Client: A phenylalanine on a strand, with two methionine- and valine-bearing stretches nearby, marks this site on a molybdopterin-dependent oxidoreductase from Cyclobacterium.

The target sequence is: MHGLLPQPIELTMDAVRQTGVREVEVLGKGGEKVRYKGVNLSAVLKEAGAPLGEALRGQNMAQYLVVRARDGYRVVFSLAEIDPALTDQVVLLAFLSNGEPLGPGVGPFRLVVPQDKRQARWVREVTDIEVKIAKE

The starting nanobody is: QVQLVESGGGLVQAGGSLRLSCAASGSISNILGMGWYRQAPGKQRELVATIEIGMPPEYADSVKGRFTISRDNAKNTVYLQMNSLKPEDTAVYYCRHLILRGTRIQDYWGQGTQVTVSS

Predicted complex (target, then binder):
């Protein structure tokens, strides 16, 4: 597995074509429905060469992702909790809400993690990702 | 510069049909999706139909079963077949393309075409 340095987040058409545009619907703070559209973060990681699917085994299971916001906020995901071969959880790299591109302070990309009970990992203004491995 | 041009609008009697088309006047690549929106006088612009990569076509409830969105990938053209038209469908119809440009998502909108359905 090649180590990945922090990389600016870049959505490519190849990543989009892996799973297509996906939608998740969530409830906003006031109870209103918000429909986010984006692409599965797993597709972005696979396009970048992360060891998902059959390759996510053995020592690769110790790999995790750091996602950074423009303001330096950071969150962590194991690769296993993102990989569709291992989980039904969707981590969406969203670029639309209710049909509109994400606005200033939120976009152009944000994470949407509908199975989390709080939105602490719903990173706004995503700038880069880094795949790391847990060291002994 | 990319401009979207709608055509096919006009006046039609209730129960009739129209087919809208939307073509780009410039080069467009990396299209994530295409869609049709409409705006009646005094109302907010609302979604009519979208077609996005990897998703089935989506429709507003008010037009399901009557309208069909389709696209010609070779021409980056989107169509809206409108059947069984009702006076409530009267609005300006706008074409929209959603484009991936590097690390940005860009929205392109057409100028609009009037659809008027008389009783």
């Amino acid at each position: 597995m090649h180590g990945l340095l922090p990389q600016p987040i870049e959505l490519t058409m190849d990543a989009v074509r892996q799973t297509g545009v996906r939608e998740v619907e969530v409830l906003g703070k006031g109870g209103e429905k918000v429909r986010y559209k984006g692409v599965n973060l797993s597709a972005v990681l696979k396009e970048a060469g992360a060891p998902l699917g059959e390759a996510l085994r053995g020592q690769n299971m110790a790999q995790y992702l750091v996602v950074r916001a423009r303001d330096g906020y950071r969150v962590v995901f194991s690769l296993a909790e993102i990989d569709p071969a291992l989980t039904d959880q969707v981590v969406l790299l969203a670029f639309l809400s209710n049909g509109e591109p994400l606005g200033p302070g939120v976009g152009p990309f944000r994470l949407v993690v509908p199975q989390d009970k709080r939105q602490a990992r719903w990173v706004r203004e995503v700038t880069d990702i880094e795949v790391k491995i847990a060291k002994e | 510069q990319v401009q979207l041009v709608e055509s096919g609008g006009g006046l039609v009697q209730a129960g009739g049909s129209l087919r809208l088309s939307c073509a780009a006047s410039g080069s467009i690549s990396n299209i994530l999706g295409m869609g049709w929106y409409r705006q009646a006088p005094g109302k907010q612009r609302e979604l009519v139909a979208t077609i996005e990569i990897g998703m089935p076509p989506e429709y507003a409830d008010s037009v399901k079963g009557r309208f069909t969105i389709s696209r010609d990938n070779a021409k980056n053209t989107v169509y809206l077949q409108m059947n069984s038209l009702k006076p409530e469908d009267t609005a300006v119809y706008y074409c929209r393309h959603l484009i991936l440009r590097g690390t940005r998502i860009q929205d392109y909108w057409g100028q609009g075409t009037q659809v008027t359905v008389s009783s």

Consultant: That is target F95, near helix residues M13 and V16. Numbering is sequential along each chain, not by an antibody scheme. Every structure, gain and loss here is computed rather than measured.

Client: How would you describe the impact of binder mutations E58Y+I105W?

Consultant: Strongly negative, by prediction. E58 in CDR2 forms a salt bridge with target K37, and I105 in CDR3 rests against target F95 and F109. The mutant has no reliable pose, so lost charge and added bulk are only suspects.

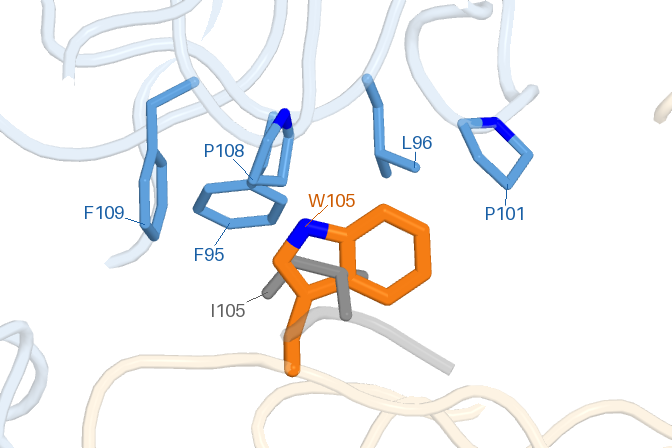
I105W near target F95 and F109, with old side chains gray, new ones orange and target residues blue. Each close-up shows one of several predicted models, with close polar atoms joined by dashes; only those that persist from model to model count as bonds in the text.

Client: Were the binder to carry T50P+L100H, how would it fare?

Consultant: Likely far worse, with no dependable pose. T50 only grazes target K37, but L100 covers target L11, T12 and M13. Proline may distort CDR2, or histidine may be too polar.

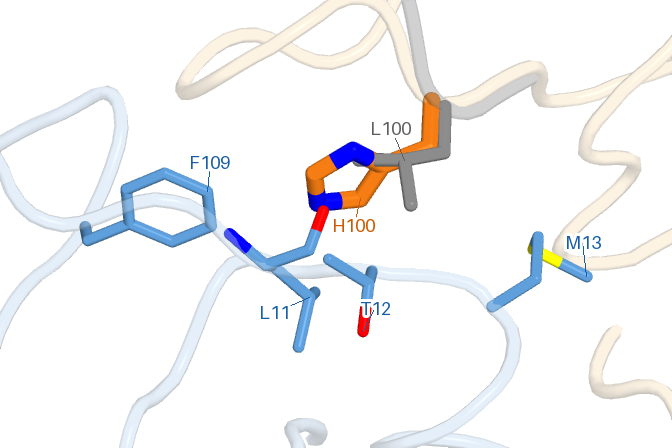
L100H overlaid on the earlier pose, near target T12 and M13.

Client: Is binding worse or better with I53L+R96L?

Consultant: Much worse in the model, and the pose is uncertain. I53 touches target V16 and shares a backbone hydrogen bond with target V21. R96 hydrogen-bonds to the target's G99 backbone, which a leucine side chain cannot do.

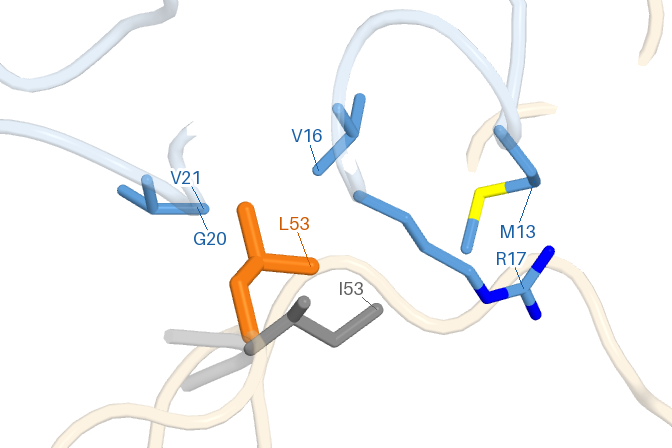
I53L overlaid on the earlier pose, near target V16 and V21.

Client: What is the impact of L32I+L98P+L100F+T103I?

Consultant: Very negative, most likely. T103 is peripheral, but the leucines cover the hydrophobic patch around target M13, V16, F95 and L96. Without a trustworthy pose, no single mutation can be blamed.

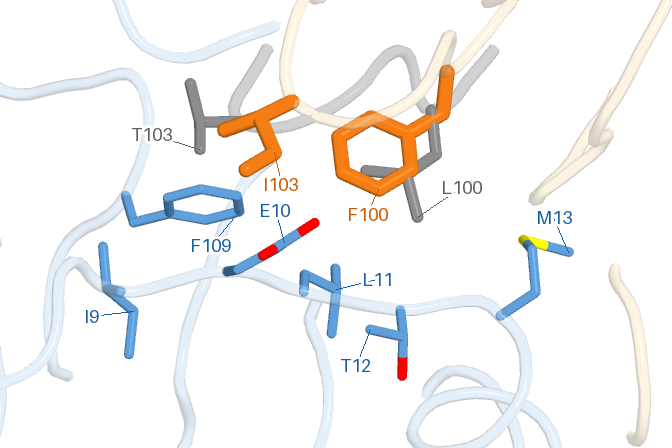
T103I and L100F overlaid on the earlier pose, near target M13 and F109.

Client: How would N30I+L32V+T50D+I53T fare?

Consultant: Probably far worse, with no settled pose. N30 in CDR1 meets target M13, while L32 and I53 meet target V16. Smaller or more polar replacements at 32 and 53 may weaken that packing.

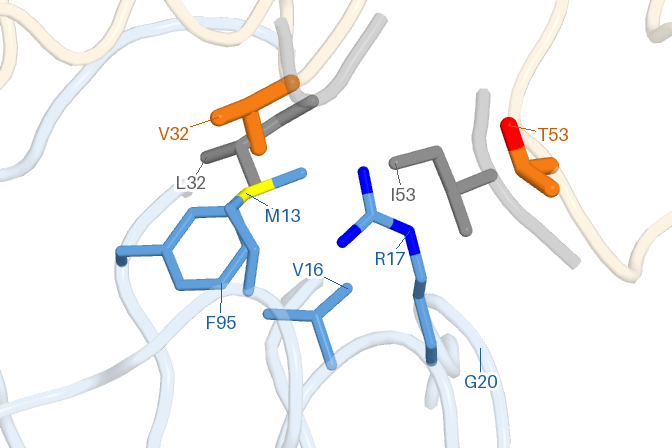
I53T and L32V overlaid on the earlier pose, near target V16 and F95.

Client: Worse or better with I53R+G54R+L100Y+D107W?

Consultant: Worse, as predicted, and the binder sits differently. Both arginines form salt bridges with target E47. Y100 leaves the M13 helix for target A48, and W107 reaches target F109 and V126. These contacts apparently don't replace the old ones.

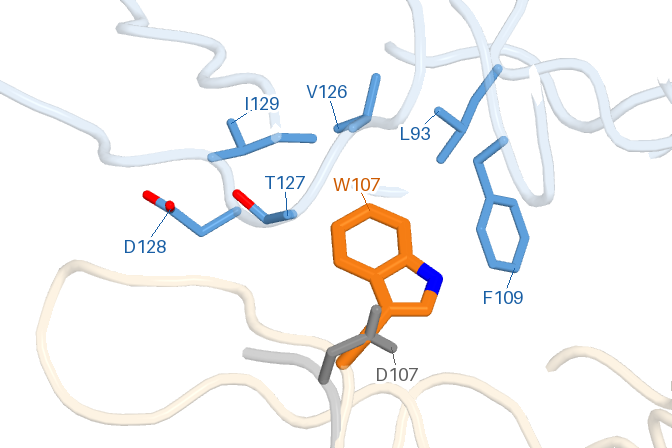
D107W, with the old binder overlaid on the new pose, near target F109 and V126.

Client: What effect does L32I+T103S have?

Consultant: Positive, most likely, so both carry forward. I32 keeps target F95 but gives up target M13 and V16. S103 settles against target E10, which threonine only brushed, and binder Y37 gains a hydrogen bond to the target's G99 backbone. Either mutation could be responsible.

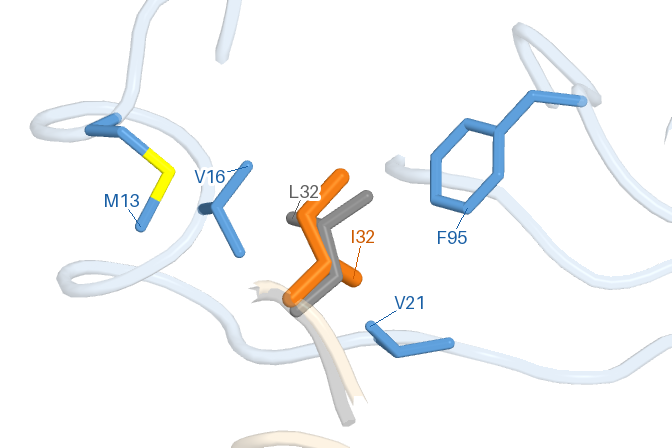
L32I near target M13, V16 and F95.

Client: How would N30G+E52F compare with the best design so far?

Consultant: Likely better, and both stay. F52 trades the salt bridge to target K37 for contact with target L96, still touching target V21 and K37. A ring plausibly suits that leucine and the lysine's hydrocarbon stem. G30 mostly releases target M13, I32 regains target M13 and V16, and the Y37 bond disappears.

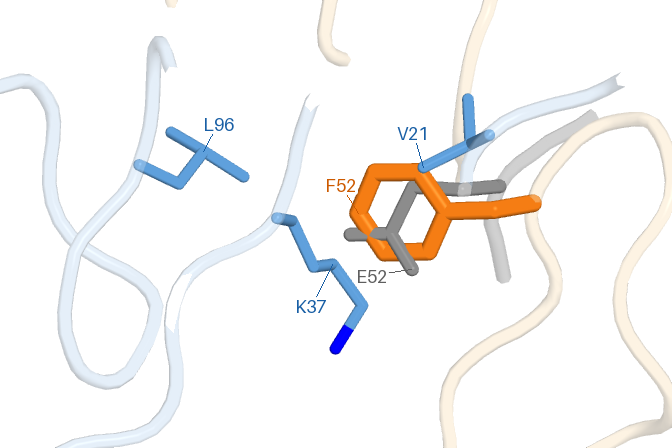
E52F near target V21, K37 and L96.

Client: Is G30F+S103N worse or better?

Consultant: Far worse, by prediction, with no credible pose. G30 skims target M13, and S103 by now hydrogen-bonds to the target's L11 backbone. Asparagine may miss that bond, or the ring may not fit.

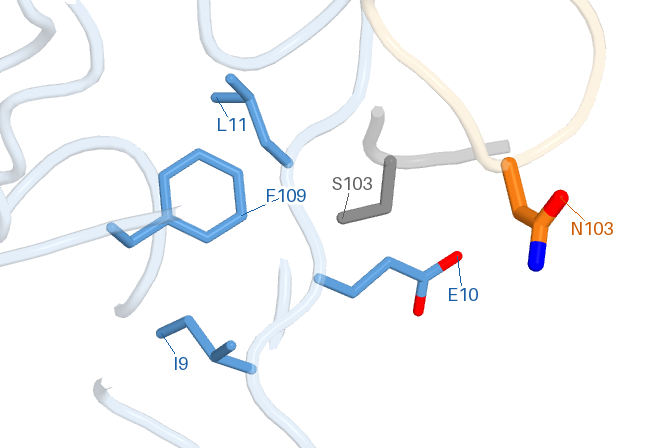
S103N overlaid on the earlier pose, near target E10 and L11.

Client: How would you rate G30L+I53L+M55L+R104E?

Consultant: Positive, most likely, and all four carry forward. L30 reaches target V16 and R17, where glycine had no side chain to offer. L53 shifts from target V16 to G20, keeping its backbone bond. L55 keeps target V21 and K37 but leaves E23, and position 104 has no lasting contact either way.

Binder L98 gains target P101 and L100 gains target V16 and F109, while I32 lets go of the helix and F52 of target V21. Broader hydrophobic coverage may explain the gain. I53L evidently can be tolerated, which points to R96L in the earlier pair.

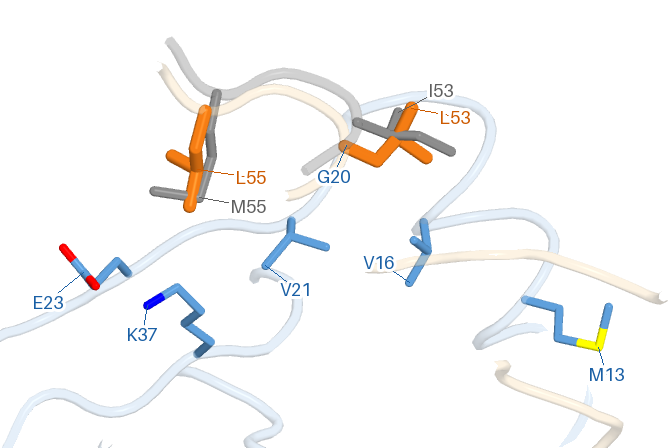
I53L and M55L near target G20, V21 and K37.

Client: Were it to carry F52Y+G102V, how would it fare?

Consultant: Likely much worse, and the pose is unresolved. Tyrosine adds a hydroxyl to the ring lying against target K37 and L96. Valine restricts CDR3 where glycine skirts target M13 and F109. Either could hurt.

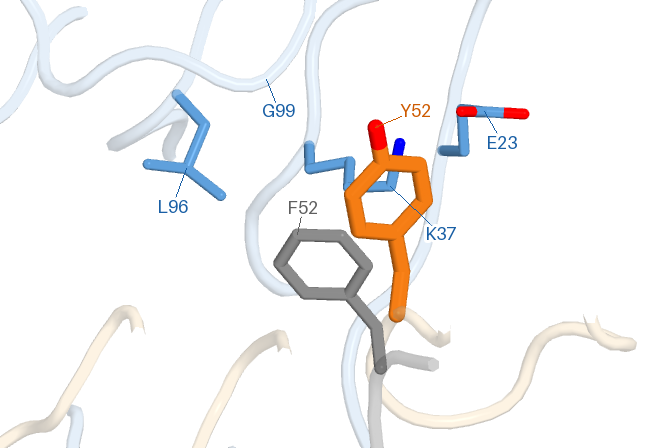
F52Y overlaid on the earlier pose, near target K37 and L96.

Client: Worse or better with L30G+F52E+R96Y+S103M?

Consultant: Far worse in the model. E52 restores the salt bridge to target K37, and M103 extends from target F109 to E10 and L11. But G30 abandons target V16 and R17. Y96 loses arginine's hydrogen bond to target G99 and its salt bridge, by now formed, with target E100. Those losses seem to dominate.

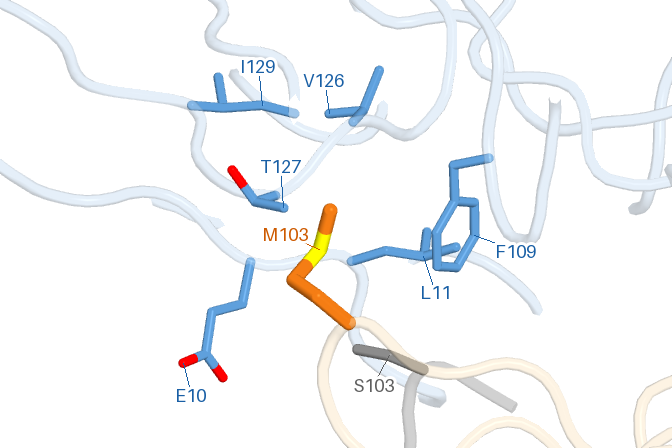
S103M near target E10, L11 and F109.

Client: What is the impact of L30I+L55I+E58D+L100W?

Consultant: Strongly negative, most likely. The isoleucines keep the same partners, and D58 keeps the salt bridge that E58 now makes with target R35. W100 adds target I9, T12 and F95 but loses V16, while S103 and I105 lose target F109 and P101 respectively. The large ring may displace CDR3.

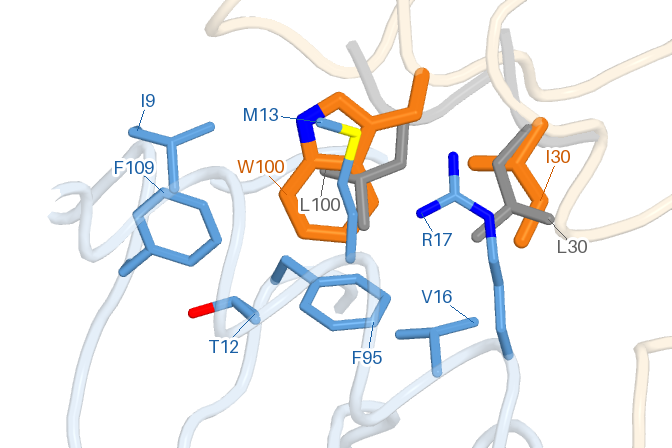
L100W and L30I near target M13, V16 and R17.

Client: How would E58G+G102I fare?

Consultant: Likely far worse, with no reliable pose. Glycine at 58 removes the pairing with target R35. Isoleucine at 102, like valine before, may stiffen or crowd the loop beside target M13.

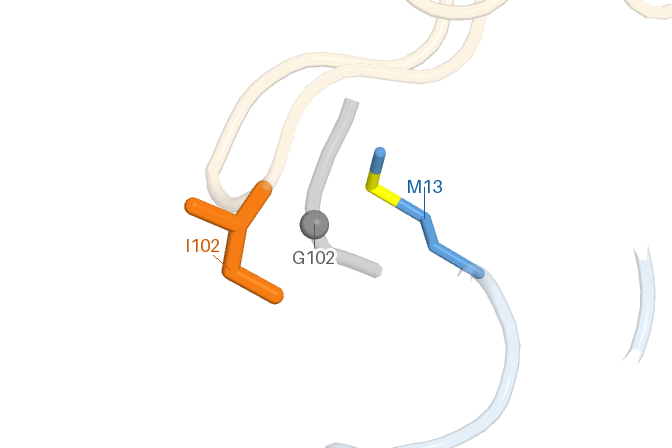
G102I overlaid on the earlier pose, near target M13.

Client: Is I32F+G54K worse or better?

Consultant: Much worse, by prediction, and the pose changes. F32 loses isoleucine's contact with target F95 and finds no stable partner. Glycine 54 lay lightly by target G20 and V21, whereas K54 ends up near target R17, where like charges may repel.

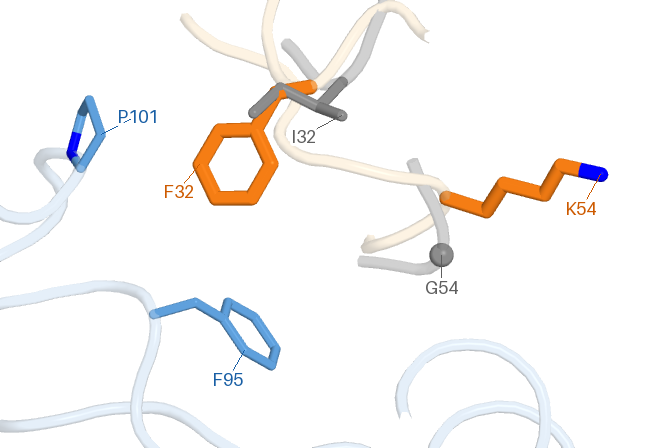
I32F and G54K, with the old binder overlaid on the new pose, near target F95 and P101.

Client: How would you describe S29F+R96K?

Consultant: Very negative, most likely, and the pose is doubtful. S29 only brushes target M13 and R17, so a ring may intrude. Lysine keeps the charge at 96 but may not span target G99 and E100 as arginine does.

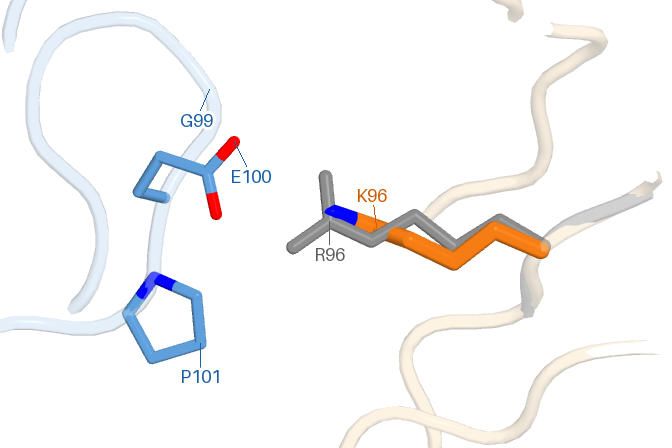
R96K overlaid on the earlier pose, near target G99 and E100.

Client: How would F52I+R101M fare?

Consultant: Likely far worse. I52 touches target V21 and K37 but misses L96, and M101 loses arginine's faint touch on target M13. L53, L100 and S103 also lose contacts, though S103 gains target I9. The smaller side chain at 52 may loosen the fit.

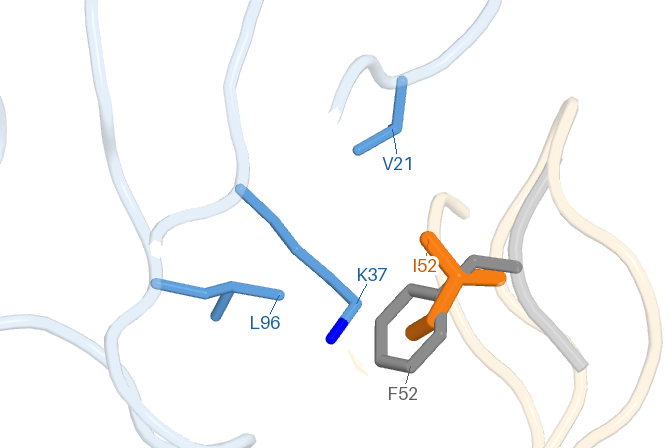
F52I near target V21, K37 and L96.

Client: Which design is best overall?

Consultant: The one with N30L+L32I+E52F+I53L+M55L+T103S+R104E. It is predicted to bind far better than the start, with a confidently modelled interface.

Its sequence is: QVQLVESGGGLVQAGGSLRLSCAASGSISLIIGMGWYRQAPGKQRELVATIFLGLPPEYADSVKGRFTISRDNAKNTVYLQMNSLKPEDTAVYYCRHLILRGSEIQDYWGQGTQVTVSS

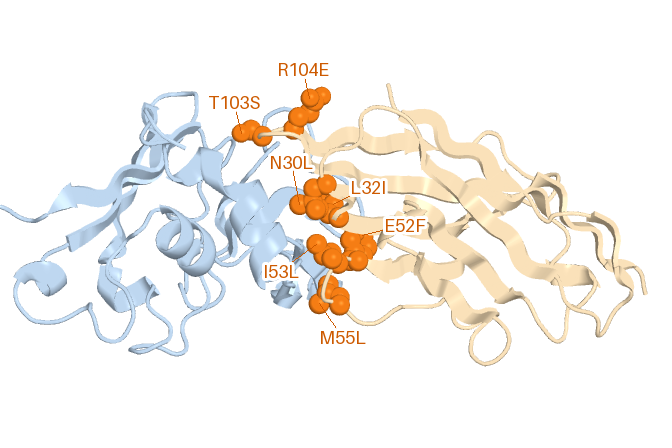
The final complex, with the target pale blue, the binder pale orange and the changed side chains as orange spheres.

Client: So what does this target want from a binder?

Consultant: The predictions favor mid-sized hydrophobic side chains: binder L30 and L100 against the helix around target V16, I32 and I105 against target F95, L98 against target L96 and P101, and L55 against target V21. They favor phenylalanine at 52, between target K37 and L96, and a small serine at 103.

For polar anchors, they favor keeping R96 for target G99 and E100, E58 for target R35, and the backbone bond from 53 to target V21. They disfavor aromatic rings at 32 or 100, replacing R96, and side chains on glycines 54 and 102. Every mutant combines mutations, so these preferences remain inferences.